Researcher: The target is a BACON domain-containing protein from a Cyclobacteriaceae bacterium.

Target sequence: MKIHFFSETRFTRIVLTYMLIALASTFSRCSSGDEPTANKPRKVRYEITGNFSGTFTVVYTALTGGSRVENNVPIGWSMEMDYPASTLSISIGAQASTLGSPGQTAVIRIYVNEKQVKSSQGIAGSLGEIVIPTIAYSF

Starting binder: DDDYLTQVFVAYRDKNGELIPVPAIFDSNSLLTGDYSAEKRKEYTKIIDGIEYLFIFYTYKRN

Modeller: All structures and outcomes here are computed predictions, with no binding measured.

Researcher: The first trial is Asn29Pro+Ser30Val, at binder loop positions with no steady target contact. What happens?

Modeller: It scores below the start, which stays. The pose shifts and neither new residue finds a steady partner, so contacts don't explain the drop.

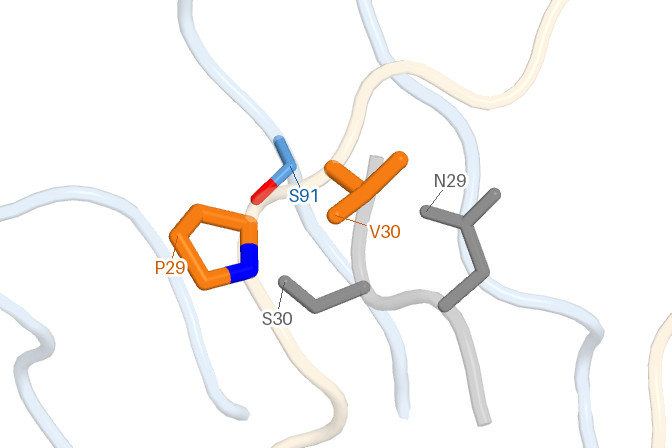
Asn29Pro+Ser30Val near target Ser91, with the old binder overlaid on the new pose, old side chains gray, new ones orange and target residues blue. Here and below, any dashes link polar atoms that lie close in one sampled model; the text follows the consensus of the predictions, so the two can differ.

Researcher: What about Pro23Glu+Ser30Leu? In the loop, Pro23 grazes target Thr57, Val69 and Asn71, while Ser30 is free.

Modeller: Predicted affinity decreases sharply, and no reliable pose emerges. Losing proline's rigidity may contribute, but the swaps can't be separated.

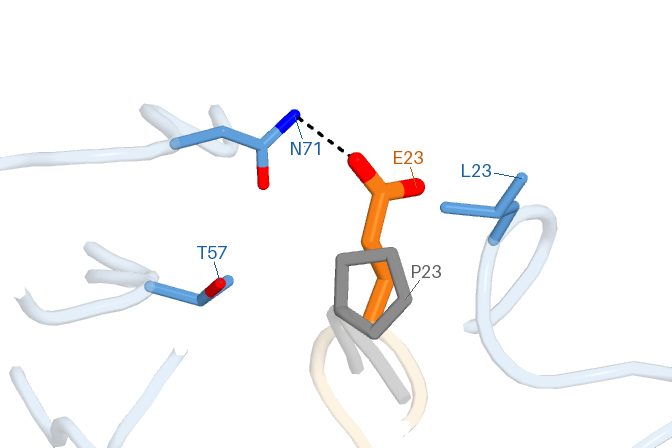
Pro23Glu with target Leu23, Thr57 and Asn71.

Researcher: And Leu31Ile+Ile56Val? Loop residue Leu31 brushes target Ser91 and Ala136, and Ile56, in strand 4, rests against target Glu129.

Modeller: This scores above the start and becomes the best design so far. In a shifted pose, Ile31 packs against target Thr134, Ile135 and Ala136, while Val56 only skims Leu127 and Glu129. Binder Phe26 gains target Val59 and Ala94, and binder Glu43 gains Leu127. Better nonpolar packing plausibly explains the gain.

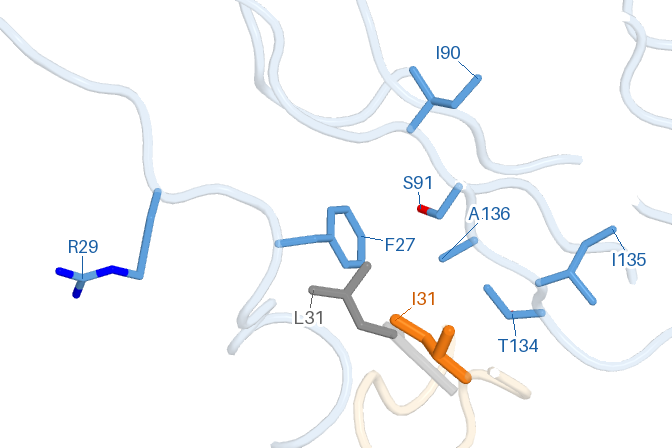
Leu31Ile with target residues including Thr134, Ile135 and Ala136.

Researcher: Next is Pro23Tyr+Leu32Tyr, in the loop. Pro23 grazes target Thr57 and Asn71; Leu32 lies against target Pro133 and shares a backbone hydrogen bond with Thr134.

Modeller: Predicted affinity decreases. Tyr23 packs against target Thr57 and Val59, and Tyr32 against Pro133, Thr134 and Ile135. But the pose moves, and the backbone bonds from position 32 and from binder Val8 to target Gln95 disappear. Extra bulk apparently doesn't compensate.

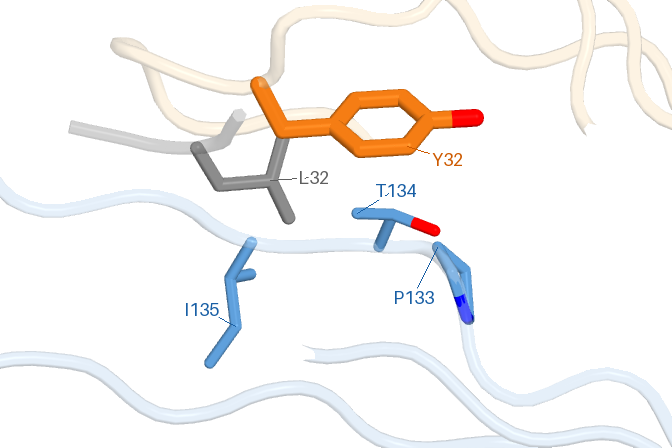
Leu32Tyr with target Pro133, Thr134 and Ile135.

Researcher: How does Pro21Lys+Phe26Asn fare? Pro21, in strand 2, meets target Ser97 and Leu99; Phe26 covers target Val59, Gly93, Ala94 and Gln95.

Modeller: It scores far below the best design so far. Lys21 keeps its partners, but Asn26 holds none in the shifted pose. A small polar amide is probably a poor substitute for a ring lying over small and nonpolar residues.

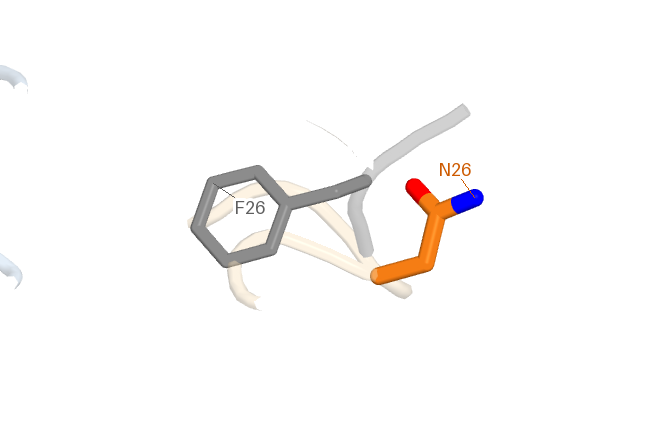
Phe26Asn, with the old binder overlaid on the new pose and no target residue close enough to draw.

Researcher: Then Phe9Ser+Arg41Tyr? Phe9, in strand 1, leans on target Glu129. Arg41, in strand 3, forms a salt bridge with that glutamate and hydrogen-bonds to target Ser126.

Modeller: Predicted affinity decreases greatly, leaving no trustworthy pose. Serine lacks the ring and tyrosine the positive charge, so either could undermine the grip around Glu129.

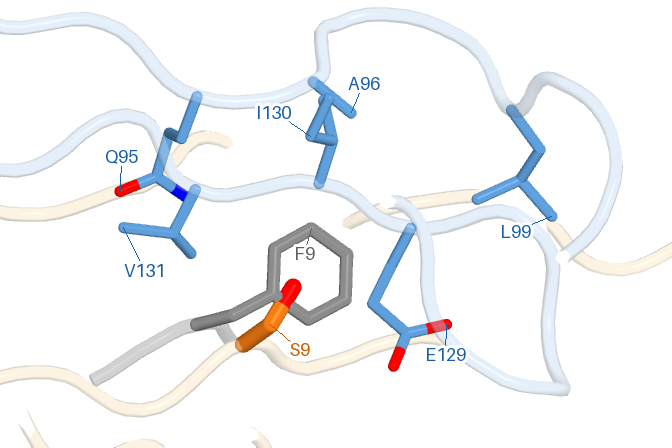
Phe9Ser with target residues including Gln95, Glu129 and Val131.

Researcher: What of Asp27Asn+Ser30Val? In the loop, Asp27 has no steady partner and Ser30 just reaches target Thr134.

Modeller: The pair scores above the best design so far and replaces it. Contacts at both positions are unchanged, though binder Phe9 gains target Ala96. Removing a negative charge might help, but the contacts offer little explanation.

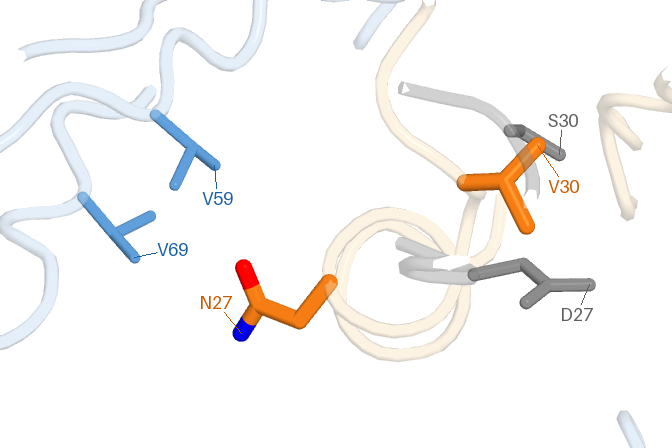
Asp27Asn+Ser30Val near target Val59 and Val69, with the old binder overlaid on the new pose.

Researcher: Now Ser28Gln+Thr33Pro, also in the loop. Ser28 brushes target Tyr18, and Thr33 has no steady contact.

Modeller: Predicted affinity decreases. The pose shifts, with Gln28 against target Val59, Ser91, Ile92 and Thr134, and Pro33 free. Binder Phe9 loses target Ala96, and binder Leu32 loses both Pro133 and its backbone bond to Thr134. Those losses may outweigh the new packing.

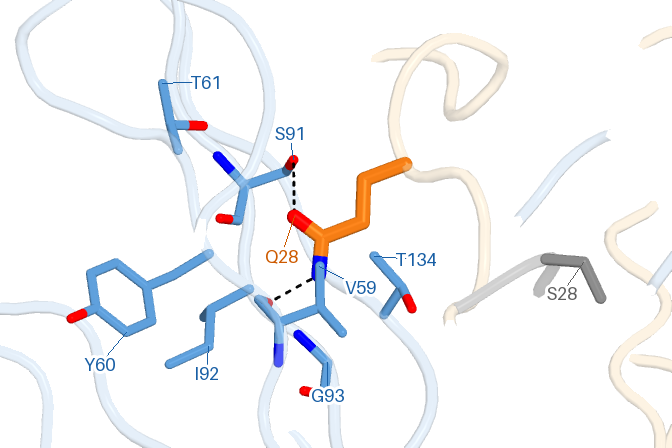
Ser28Gln with target residues including Val59, Ser91 and Thr134, with the old binder overlaid on the new pose.

Researcher: And Val22Ile+Asn29Pro+Leu54Ile? In the loop, Val22 is free and Asn29 grazes target Gln95; Leu54, in strand 4, packs against target Leu127.

Modeller: Predicted affinity increases, making this the best design so far. Pro29 settles against target Thr134, Ile22 stays free and Ile54 only skims Leu127. Binder Phe9 loses target Ala96, and binder Glu43 its hydrogen bond to Ser126. Proline may steady the loop, but Asn29Pro+Ser30Val scored below the start, so any benefit seems to depend on the other swaps.

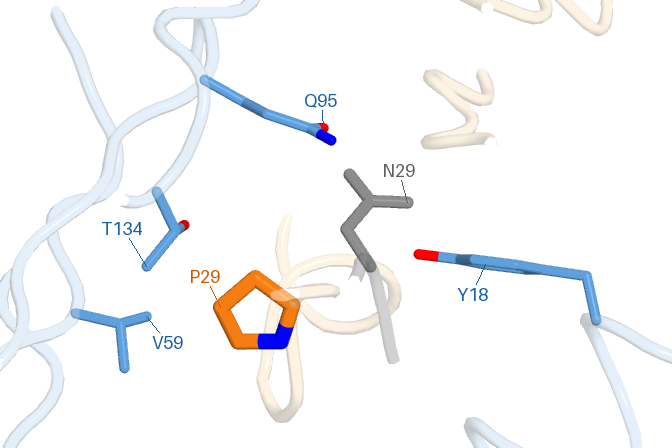
Asn29Pro with target Tyr18, Val59, Gln95 and Thr134.

Researcher: What does Ser28Gly+Val30Tyr+Ile31Ala do? Ser28 brushes target Ser25, Val30 brushes target Thr134, and Ile31 packs against that threonine.

Modeller: It scores below the best design so far. Gly28 and Tyr30 have no steady partners, and Ala31 only grazes target Thr134, Ile135 and Ala136. The shifted pose brings new hydrogen bonds elsewhere, but binder Pro29 leaves Thr134. A shorter side chain and a more flexible backbone probably loosen the loop.

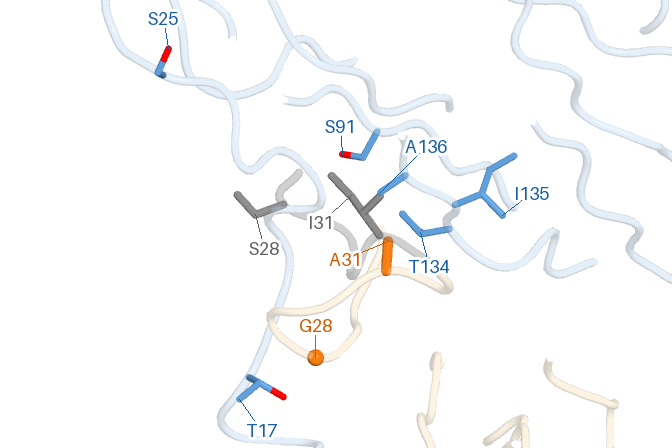
Ile31Ala and Ser28Gly with target residues including Ser25 and Thr134.

Researcher: How about Ser28Gln+Thr33Pro on this newer background, where Ser28 grazes target Ser25 and Thr33 is free?

Modeller: Again predicted affinity decreases. Gln28 now meets target Ala22, and Pro33 remains free. Binder Gln7 gains a hydrogen bond to target Thr134's backbone, but binder Ile31 loses that residue, and binder Phe26 loses Val59 and Gly93. Both times, the pair seems to disturb neighbouring loop contacts.

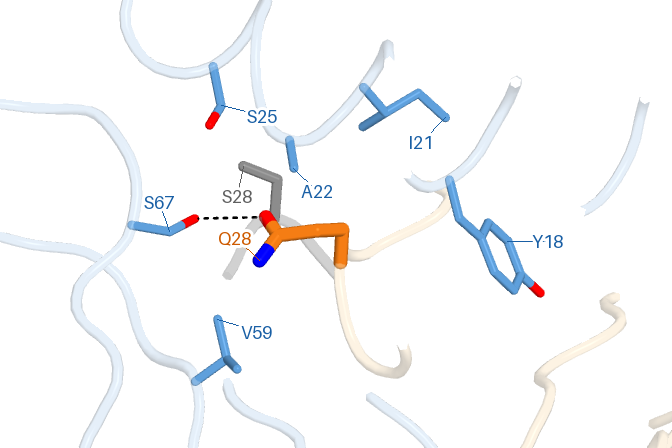
Ser28Gln with target residues including Tyr18, Ala22 and Ser25.

Researcher: Next, Arg41Glu+Lys46Arg in strand 3. Arg41 pairs with target Glu129 and Ser126; Lys46 forms a salt bridge with target Glu8 and lies against Phe11.

Modeller: That scores far below the best design so far. Arg46 preserves lysine's contacts, whereas Glu41 holds none. The pose shifts and binder Leu32 loses its backbone bond. The likeliest cause is the charge reversal, which replaces attraction to target Glu129 with repulsion.

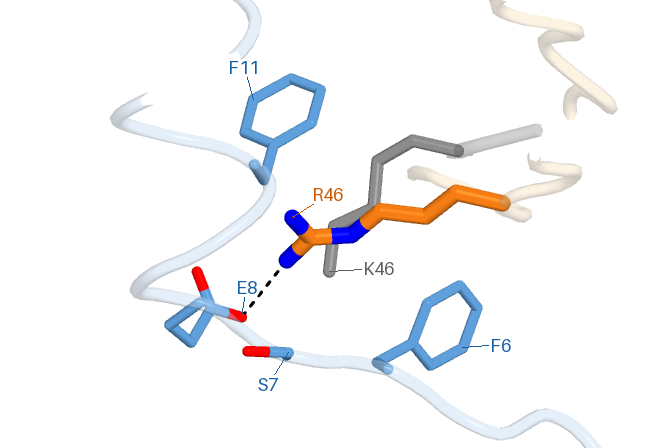
Lys46Arg with target Phe6, Ser7, Glu8 and Phe11.

Researcher: And Leu19Asp+Leu32Ile? Leu19, in strand 2, packs against target Leu99 and Leu127; Leu32 has its contact with target Pro133 and backbone bond to Thr134.

Modeller: Predicted affinity decreases steeply. Asp19 hardly reaches the leucines, which offer its charge no partner. Ile32 touches Pro133 and Thr134 but lacks the bond, and in the shifted pose binder Pro29 and Ile31 leave Thr134. Both swaps could contribute.

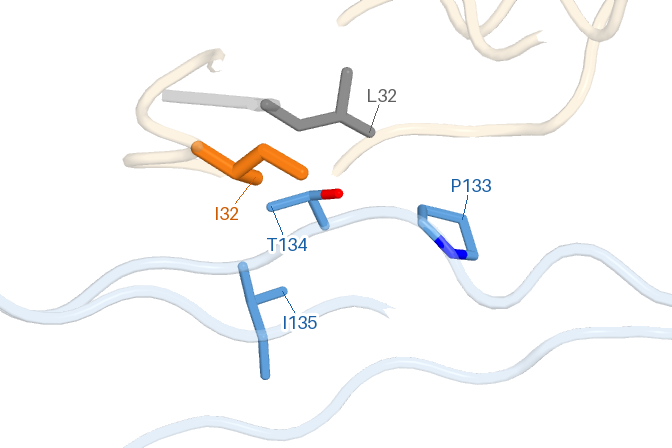
Leu32Ile with target Pro133, Thr134 and Ile135.

Researcher: What about Phe9Pro+Pro29Ala+Lys46Tyr? Phe9 rests on target Glu129, Pro29 on target Thr134, and Lys46 on target Glu8 and Phe11.

Modeller: The variant scores far below the best design so far, without a dependable pose. Proline lacks the backbone NH used in strand pairing, and tyrosine can't form the salt bridge, but the cause can't be singled out.

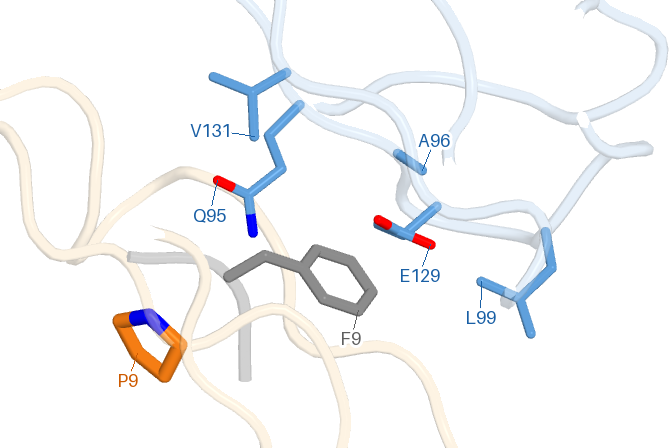
Phe9Pro with target residues including Gln95, Glu129 and Val131.

Researcher: Then Arg41His+Phe55Trp+Val56Tyr? Arg41 holds target Glu129 and Ser126. In strand 4, Phe55 sits on target helix residues Phe11, Val15 and Met19, and Val56 against Glu129.

Modeller: There is a large decrease in predicted affinity, and the pose is unresolved. Histidine is shorter than arginine and mostly neutral, and the larger rings may crowd the interface.

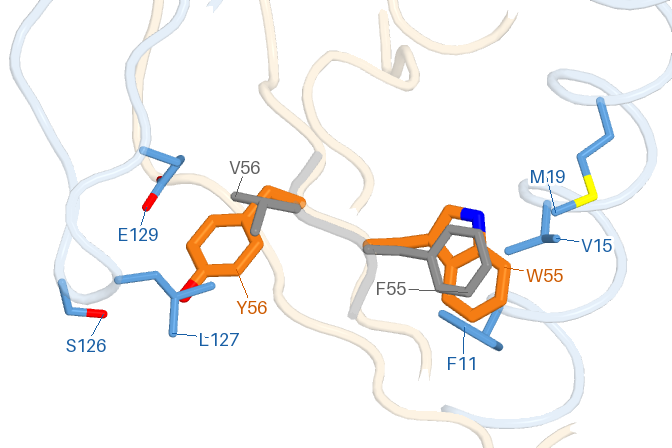
Phe55Trp+Val56Tyr overlaid on the earlier pose, with target residues including Phe11, Met19 and Glu129.

Researcher: How does Glu43Asp+Phe55Leu compare? Glu43, in strand 3, lies against target Leu127, and Phe55 against target Phe11, Val15 and Met19.

Modeller: It scores below the best design so far. The pose moves, Asp43 only brushes Leu127, and Leu55 has no steady contact. Both replacements may lack the reach.

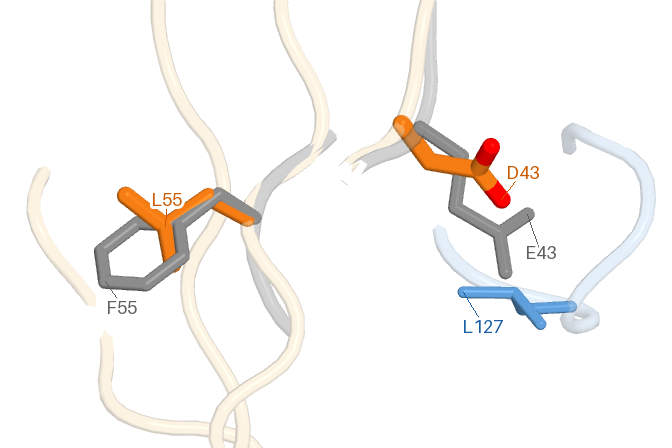
Phe55Leu+Glu43Asp with target Leu127, with the old binder overlaid on the new pose.

Researcher: And Phe26Leu+Ile31Glu+Leu32Ile? Phe26 covers target Thr57, Val59, Gly93, Ala94 and Gln95. Ile31 meets target Thr134, and Leu32 meets Pro133 and bonds to Thr134's backbone.

Modeller: Predicted affinity decreases. In a shifted pose, Leu26 retains only target Val59, Glu31 has no steady partner, and Ile32 touches Thr134 without the bond. Leucine apparently can't cover what the ring did.

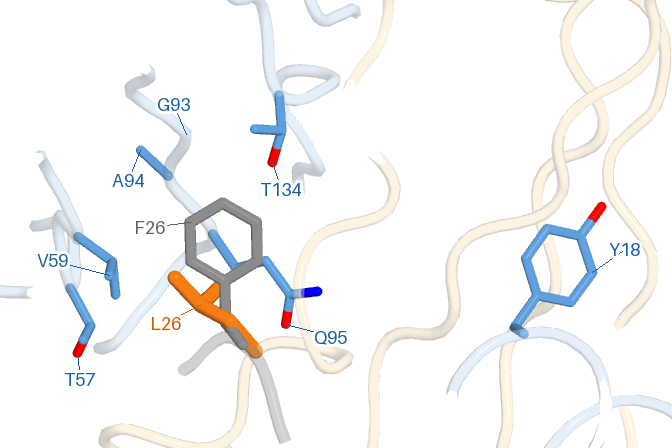
Phe26Leu with target residues including Thr57, Val59 and Gln95.

Researcher: Which design comes out best?

Modeller: The one carrying Leu31Ile+Ile56Val, Asp27Asn+Ser30Val and Val22Ile+Asn29Pro+Leu54Ile. It scores far above the start, with a confidently predicted interface.

Final binder: DDDYLTQVFVAYRDKNGELIPIPAIFNSPVILTGDYSAEKRKEYTKIIDGIEYIFVFYTYKRN

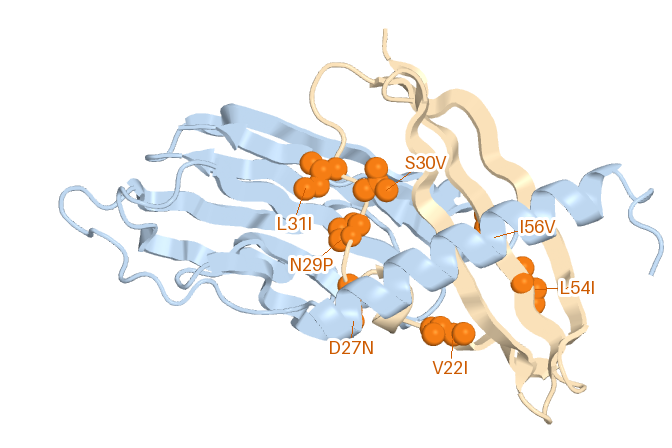
The final complex, with the target pale blue, the binder pale orange and changed side chains as orange spheres.

Researcher: What does this target want from a binder?

Modeller: Swaps always came in groups, so individual preferences are inferences. The predictions favor phenylalanine at binder position 26, over target Val59 and Gly93 to Gln95, and at 55, on the target helix, whose Phe11 also meets binder Tyr44 and Phe57. They favor positive charges at binder 41 and 46, facing target Glu129 and Glu8, with binder Phe9 and Tyr58 also against Glu129.

Nonpolar side chains suit the rest: binder Leu19 against target Leu99 and Leu127, and binder Pro29, Ile31 and Leu32 along target Pro133 and Thr134. The backbone bonds from binder Leu32 to target Thr134 and binder Val8 to target Gln95 look worth preserving.

The predictions disfavor losing the charge at binder 41, acids at 19 or 31, smaller side chains at 26 or 55, and extra loop bulk that gains contacts while displacing established ones.